Target, a bacterial DUF6129 domain-containing protein: MTDMAISLEQVENLTGMLVALPSGENPVPAVRAGFPELSVSRCSADDMRDEAPFRCVGDYDVFLVDTSSHCWRIIDEPAVATGVILAARS

Starting design, a 92-residue minibinder: QEYYLFPMLKAKPGERVYVAVSADEAKSPEEHIRLVVEYALKGGVSPERIRESMEEVLRKLKEIYGGLSEEELERLRRIGEEVIREYEERLR

Here is the predicted structure of the unmutated complex.
Amino acid sequence: MTDMAISLEQVENLTGMLVALPSGENPVPAVRAGFPELSVSRCSADDMRDEAPFRCVGDYDVFLVDTSSHCWRIIDEPAVATGVILAARS
Amino acid sequence: QEYYLFPMLKAKPGERVYVAVSADEAKSPEEHIRLVVEYALKGGVSPERIRESMEEVLRKLKEIYGGLSEEELERLRRIGEEVIREYEERLR
Repeated sequence: MTDMAISLEQVENLTGMLVALPSGENPVPAVRAGFPELSVSRCSADDMRDEAPFRCVGDYDVFLVDTSSHCWRIIDEPAVATGVILAARS
Repeated sequence: QEYYLFPMLKAKPGERVYVAVSADEAKSPEEHIRLVVEYALKGGVSPERIRESMEEVLRKLKEIYGGLSEEELERLRRIGEEVIREYEERLR
């Protein structure tokens, strides 16, 4: 589980990728290609309205999650994150 | 892996659970709602909270599959309720 966690550097690489994407393009294929070990979900920002994002970049709020079960937990430390939620601001 | 998320109410007021179902796992809306409910139960979400969250789950399914009629949504609701009741019976 924790062996698949990400670094702060990888989070910065991921956010740079999001900034570089053309507006309106689905980021999930690019994130999966660059970070194949991460679990990824894309949703609306409204789905995450009660949570504080880890980063806000481009059209997305980025959340780090522990995906050790199917009930994902939002976390604030990259070293234990095994997934990301990309919440689109419409 | 790409995942669909189903926010649900937790036991504590104001908290939400984010049930994740892989896009590759669900071949149909019927399989999808079954997995969502099963995963929530396995993760410790109570039957009561799942029932309270059912309308949000159905709304997300309607978004994913598009074109689900009210009749189809009601059938999906019954499927989800059946999974809950089977779980409750096994606790005996």

The site spans two target strands, around Ser41 and Trp72, and the largely charged stretch from Asp46 to Glu51. The binder's first strand makes backbone hydrogen bonds with target Val40 and Ser41, and its second with target His70 and Trp72. Its second helix forms salt bridges with target Asp47 and Arg49.

All structures and binding effects described here are computed predictions, not laboratory measurements. Each step changes the parent sequence, the best binder so far, and only a variant that ranks higher replaces it.

## Step 1: Tyr3→Ser

Tyr3, in the binder's first strand, lies against target Ser39 and Trp72, and its backbone hydrogen-bonds to target Val40 and Ser41. The serine variant ranks higher and becomes the parent sequence. Ser3 keeps only the Ser41 and Trp72 contacts, but binder Arg16 now engages target Ile74 and Asp76, so the benefit may arise away from the changed position.

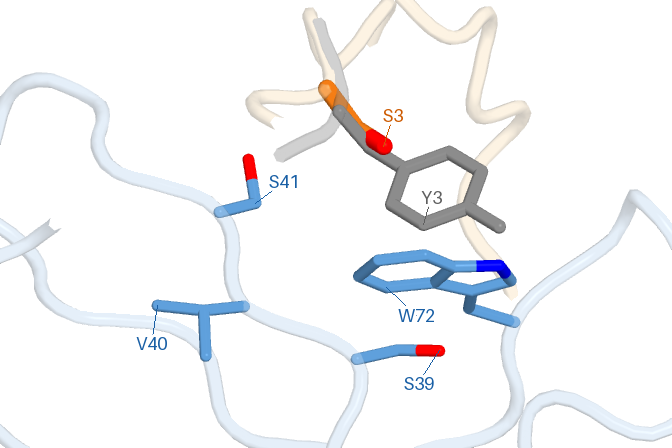
Tyr3→Ser, with the old side chain gray, the new one orange, and target Ser39, Val40, Ser41 and Trp72 blue. Each close-up shows one of several predicted models, with close polar atoms joined by dashes; the text follows the consensus of the predictions, so the two can differ.

## Step 2: Val17→Ala

In the binder's second strand, Val17 rests on target Cys71 and Arg73. With alanine the design ranks about the same, and valine stays. Ala17 only grazes the target, while binder Gln1 and Ser3 gain backbone hydrogen bonds to target Val40. Either the lost packing matters little or these bonds offset it.

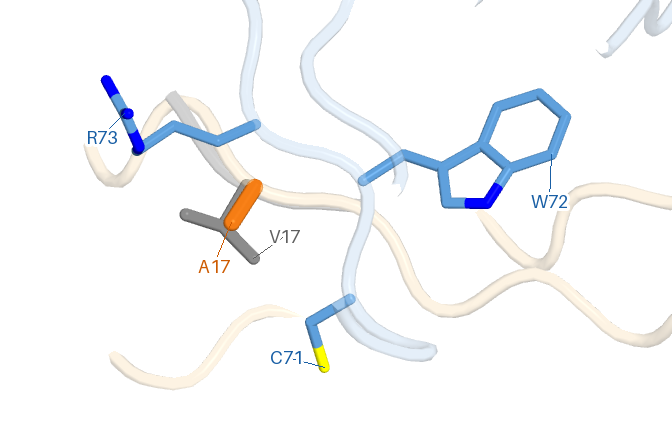
Val17→Ala beside target Cys71, Trp72 and Arg73.

## Step 3: Tyr18→Phe

Tyr18, also in the second strand, packs against target Met48, Glu51 and Ile74, hydrogen-bonds to Glu51, and pairs its backbone with target Trp72. The phenylalanine variant is predicted to bind worse. Only the bond to Glu51 disappears, which suggests that the tyrosine hydroxyl is a useful donor to that carboxylate.

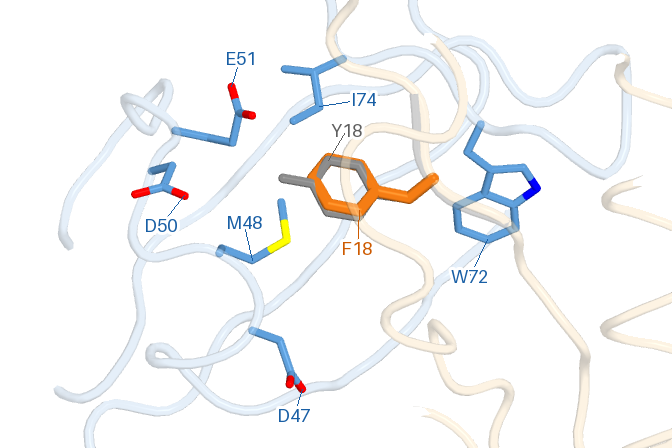
Tyr18→Phe among target Met48, Glu51, Trp72 and Ile74.

## Step 4: Arg16→Ile

On the same strand, Arg16 forms salt bridges with target Glu51 and Asp76 and a backbone hydrogen bond with target Ile74. Isoleucine ranks lower. It gives up these contacts and simply leans on target Asp50. A hydrocarbon side chain probably suits this acidic patch less well than a long, positive one.

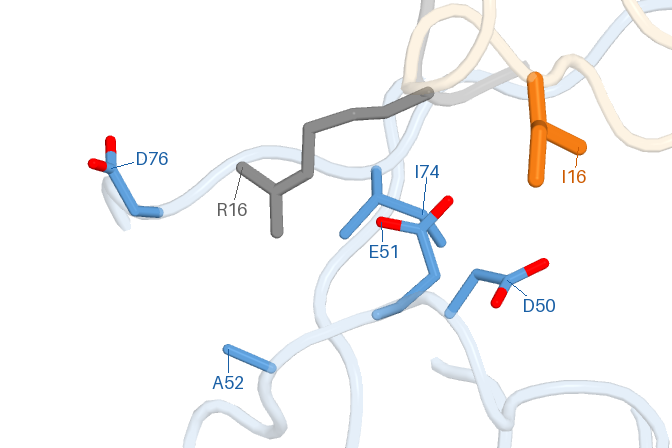
Arg16→Ile near target Asp50, Glu51, Ile74 and Asp76.

## Step 5: Gln1→Ser, Ser3→Tyr, Pro7→Arg, Glu63→Tyr

At the binder's amino terminus, Gln1 touches target Arg32. In the first strand, Ser3 meets target Ser41 and Trp72, and Pro7 brushes target Asp47. Glu63, in the second helix, has no lasting target contact. The combination is predicted to bind better, and all four changes are carried forward.

Ser1 hardly reaches Arg32, Tyr3 recovers its backbone bond to target Val40, and Tyr63 stays clear. Arg7 forms a salt bridge with target Asp50, despite the nearby positive charge of target Arg49, while binder Arg16 releases target Ile74 and Asp76. The new bridge may help, but its share cannot be separated from the rest.

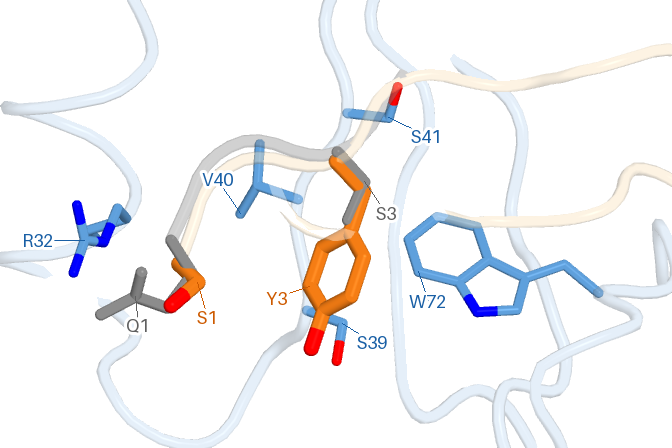
Ser3→Tyr and Gln1→Ser with target Arg32, Val40, Ser41 and Trp72.

## Step 6: Tyr3→Leu

The restored Tyr3 lies on target Trp72 and bonds through its backbone to target Val40 and Ser41. Leucine ranks far lower. It packs against Ser41 and Trp72 but loses the Val40 bond, and binder Arg59 approaches the like charge of target Arg49. Serine lost the same bond in an earlier parent sequence and ranked higher, so that loss alone does not explain the result.

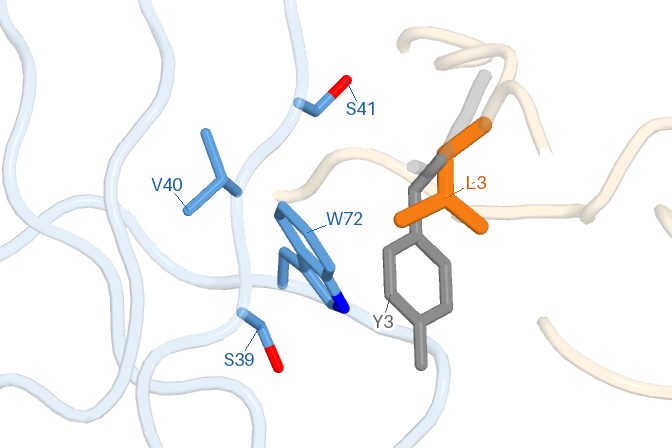
Tyr3→Leu beside target Ser39, Val40, Ser41 and Trp72.

## Step 7: Tyr18→Ile, Tyr39→Arg

Binder Tyr18 sits among target Met48, Glu51 and Ile74, while Tyr39, in the binder's first helix, rests on target His70. Together the changes are predicted to weaken binding. Arg39 still touches His70, but Ile18 loses Glu51, and the bridge from binder Arg7 to target Asp50 breaks. Losing Glu51 is a plausible cost, as in step 3, though either change could contribute.

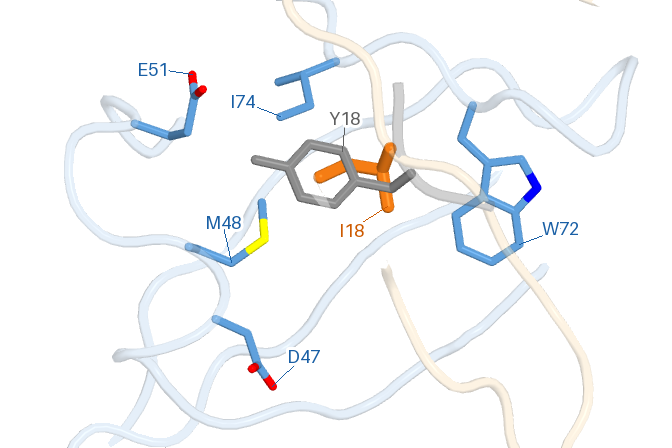
Tyr18→Ile with target Met48, Glu51, Trp72 and Ile74.

## Step 8: Leu5→Ala, Lys10→Leu

Leu5, in the first strand, contacts target Ser41, Trp72 and Ile85; Lys10, in a binder loop, has no steady partner on the target. This variant ranks higher and is the new parent sequence. Ala5 only skims Ser41, and Leu10 just reaches target Arg73. Binder Tyr18 now packs against Ile85, and binder Ala20 gains a hydrogen bond to target His70. A smaller residue at position 5 may let the second strand settle closer, although neither change is tested alone.

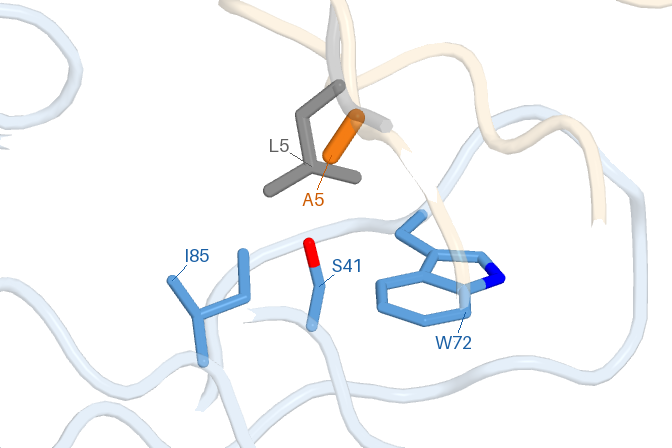
Leu5→Ala facing target Ser41, Trp72 and Ile85.

## Step 9: Leu61→Met, Glu70→Asp

These residues, in the binder's second and third helices, make no persistent contact with the target. Predicted binding is essentially unchanged, and neither change is kept. The replacements also stay off the target, and their similar chemistry probably disturbs little.

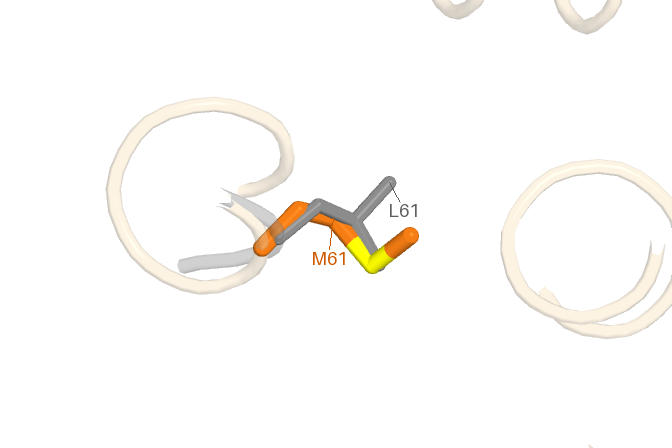
Leu61→Met, with no target residue close enough to draw.

## Step 10: Ser1→Leu, Tyr4→Ser, Tyr39→Phe, Glu56→Asp

Binder Ser1 grazes target Arg32, Ser39 and Val40, binder Tyr4 brushes target Ser41, and binder Tyr39 lies on target His70. From the second helix, Glu56 forms a salt bridge with target Arg49. The variant ranks lower. Leu1 and Ser4 remain marginal and Phe39 keeps His70, but Asp56 loses the bridge. Aspartate, one methylene shorter, may fall short of Arg49, though the other changes could share the blame.

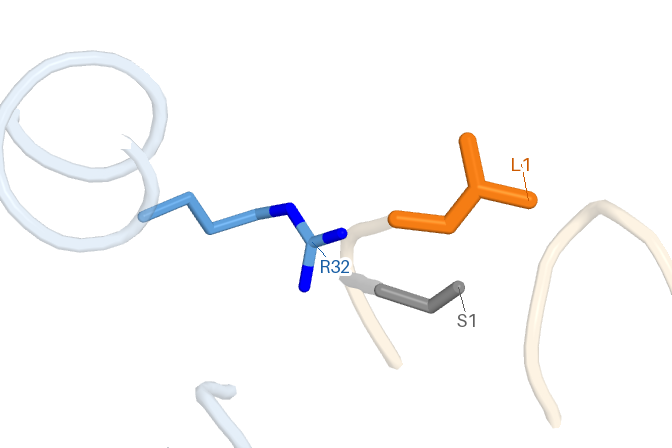
Ser1→Leu near target Arg32.

## Step 11: Tyr63→Arg

Tyr63, in the second helix, has no steady hold on the target. Arginine ranks about level, so tyrosine remains. Arg63 forms a salt bridge with target Asp47, while binder Arg7 stops packing against target Arg49. That loss, or the cost of stripping water from the charges, may cancel the gain.

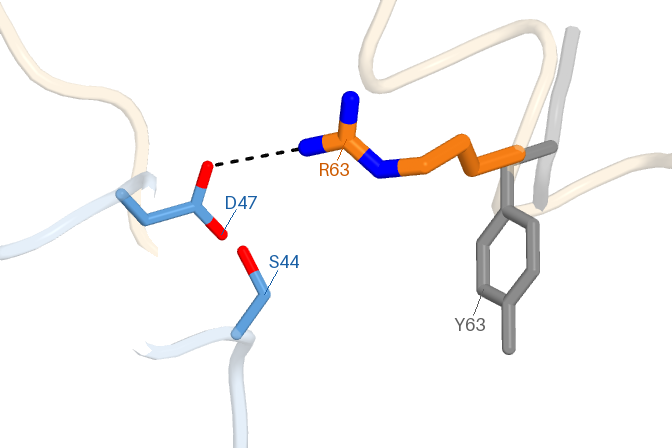
Tyr63→Arg near target Ser44 and Asp47.

## Step 12: Tyr18→Leu

In this parent sequence, Tyr18 touches target Met48, Ile74 and Ile85 and hydrogen-bonds to target Glu51. With leucine, the design is predicted to bind far worse. Leu18 retains the nonpolar partners and the backbone pairing but loses Glu51. Hydrophobic contact alone seems unable to replace a flat ring with a polar tip.

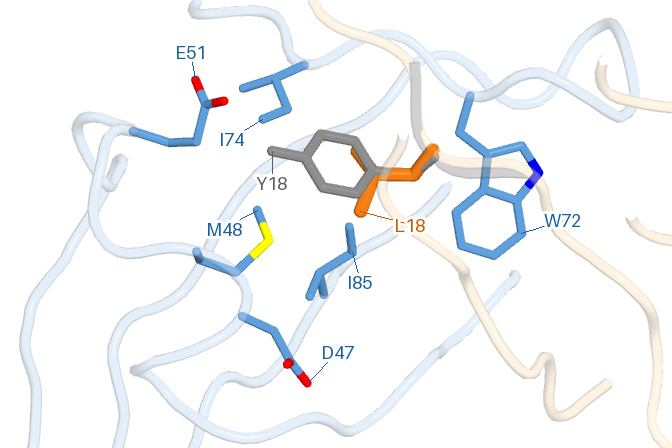
Tyr18→Leu among target Met48, Glu51, Ile74 and Ile85.

## Step 13: Ala5→Asn, Val17→Leu

Binder Ala5 scarcely meets target Ser41, and binder Val17 lies against target Cys71 and Arg73. The pair ranks lower. Asn5 hydrogen-bonds to Ser41 and touches target Trp72, and Leu17 keeps valine's partners. However, the contacts with target Ile85 and His70 gained in step 8 disappear. Extra bulk at either position may shift the second strand.

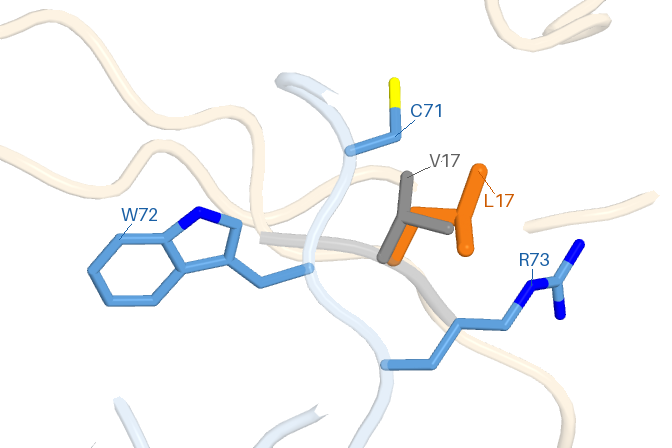
Val17→Leu beside target Cys71, Trp72 and Arg73.

## Step 14: Tyr18→Thr

The side chain of Tyr18 spans target Met48, Glu51, Ile74 and Ile85. Threonine ranks far lower. Only its backbone bond to target Trp72 survives, and binder Arg7 switches from target Asp50 to Glu51. Threonine has a hydroxyl, but is presumably too short either to deliver it to Glu51 or to fill the ring's space.

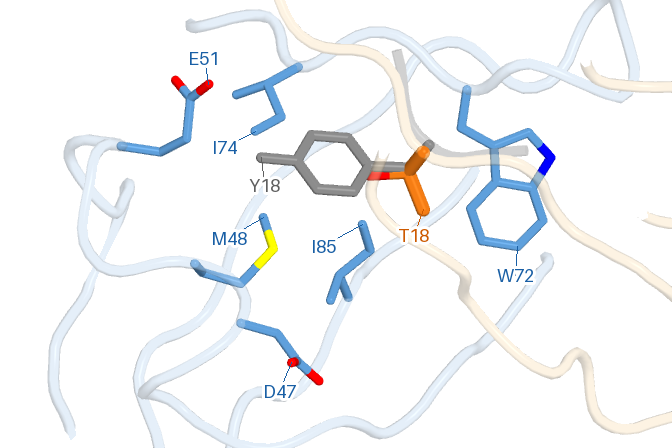
Tyr18→Thr with target Met48, Glu51, Trp72, Ile74 and Ile85.

## Step 15: Val17→Met

Val17 contacts target Cys71 and Arg73. The methionine variant is predicted to bind worse. Met17 keeps only Cys71, and its neighbor Tyr18 loses target Ile85. Since alanine is tolerated and the leucine variant also ranks lower, a longer side chain here probably disturbs how the strand sits.

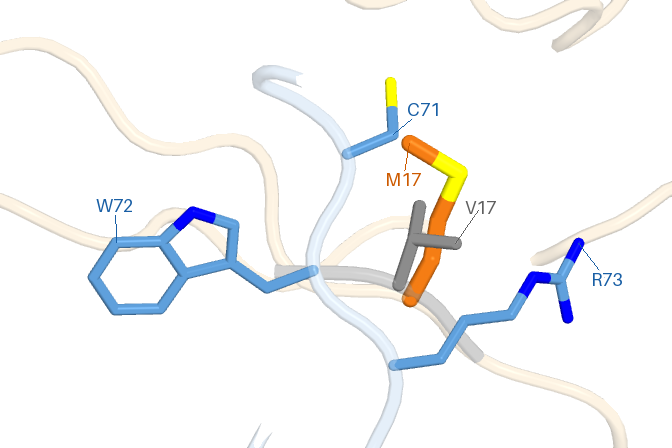
Val17→Met beside target Cys71, Trp72 and Arg73.

## Step 16: Arg7→Asn, Arg16→Tyr

Binder Arg7 forms a salt bridge with target Asp50; binder Arg16 forms one with target Glu51 and hydrogen-bonds to the Asp50 backbone. With both replaced, the design ranks far lower. Asn7 has no stable contact, Tyr16 touches and hydrogen-bonds to Asp50, and binder Glu56 loses its bridge to target Arg49. Removing positive charge opposite the acidic loop is the likely cause, in line with step 4.

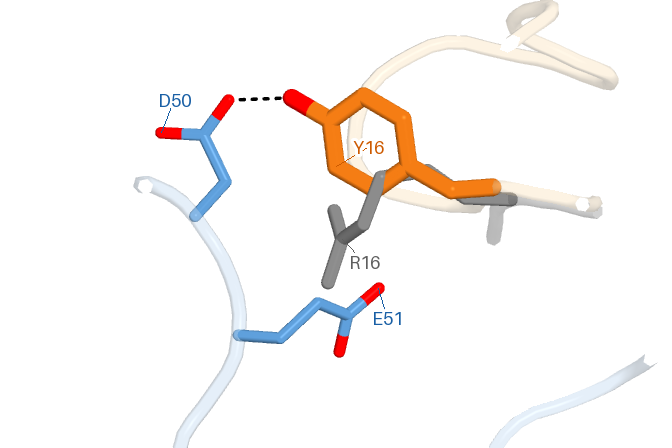
Arg16→Tyr facing target Asp50 and Glu51.

## Step 17: Ala11→Asp, Glu48→Arg

Neither Ala11, in a binder loop, nor Glu48, in the binder's second helix, touches the target consistently. The variant is predicted to bind better, and both changes are kept. The new residues also lack steady target partners, so the contacts do not explain the gain.

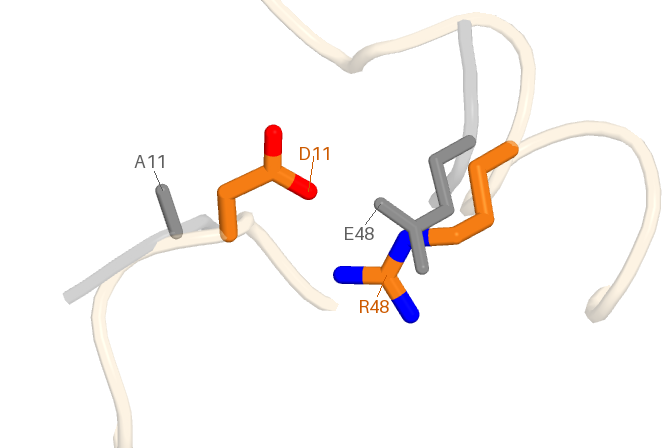
Ala11→Asp and Glu48→Arg, with no target residue close enough to draw.

## The resulting design

The best design overall: SEYYAFRMLLDKPGERVYVAVSADEAKSPEEHIRLVVEYALKGGVSPRRIRESMEEVLRKLKYIYGGLSEEELERLRRIGEEVIREYEERLR

It carries Gln1→Ser, Leu5→Ala, Pro7→Arg, Lys10→Leu, Ala11→Asp, Glu48→Arg and Glu63→Tyr, with position 3 back at tyrosine. It ranks far higher than the starting design, and its interface is predicted with confidence.

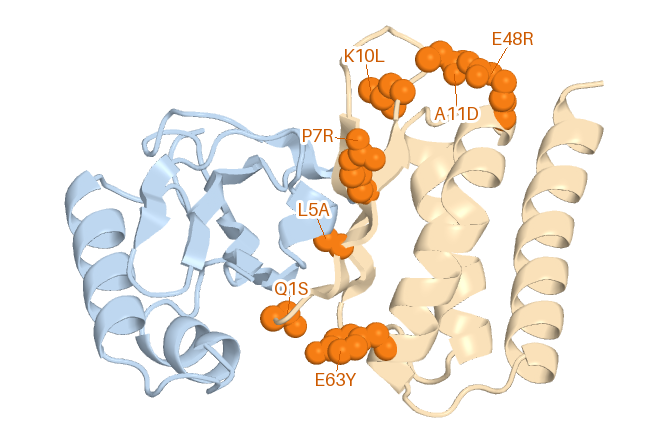
The final complex, with the target pale blue, the binder pale orange, and side chains that differ from the start as orange spheres.

## What the target wants

The predictions favor a binder whose strands pair with the backbone of target Val40, His70 and Trp72. The clearest side-chain preference is tyrosine at binder position 18, with its ring on target Met48, Ile74 and Ile85 and its hydroxyl at target Glu51. Arginine is favored at position 16, and probably at 7, opposite target Glu51 and Asp50. Around this core, the best design keeps binder Tyr3 on target Trp72, binder Tyr39 on target His70, and salt bridges from binder Glu56 and Lys60 to target Arg49 and Asp47.

Small residues appear to suit binder positions 5 and 17, here alanine and valine. The predictions argue against enlarging them, placing leucine at position 3, removing the positive charges that face the acidic loop, or giving up the ring or hydroxyl of binder Tyr18.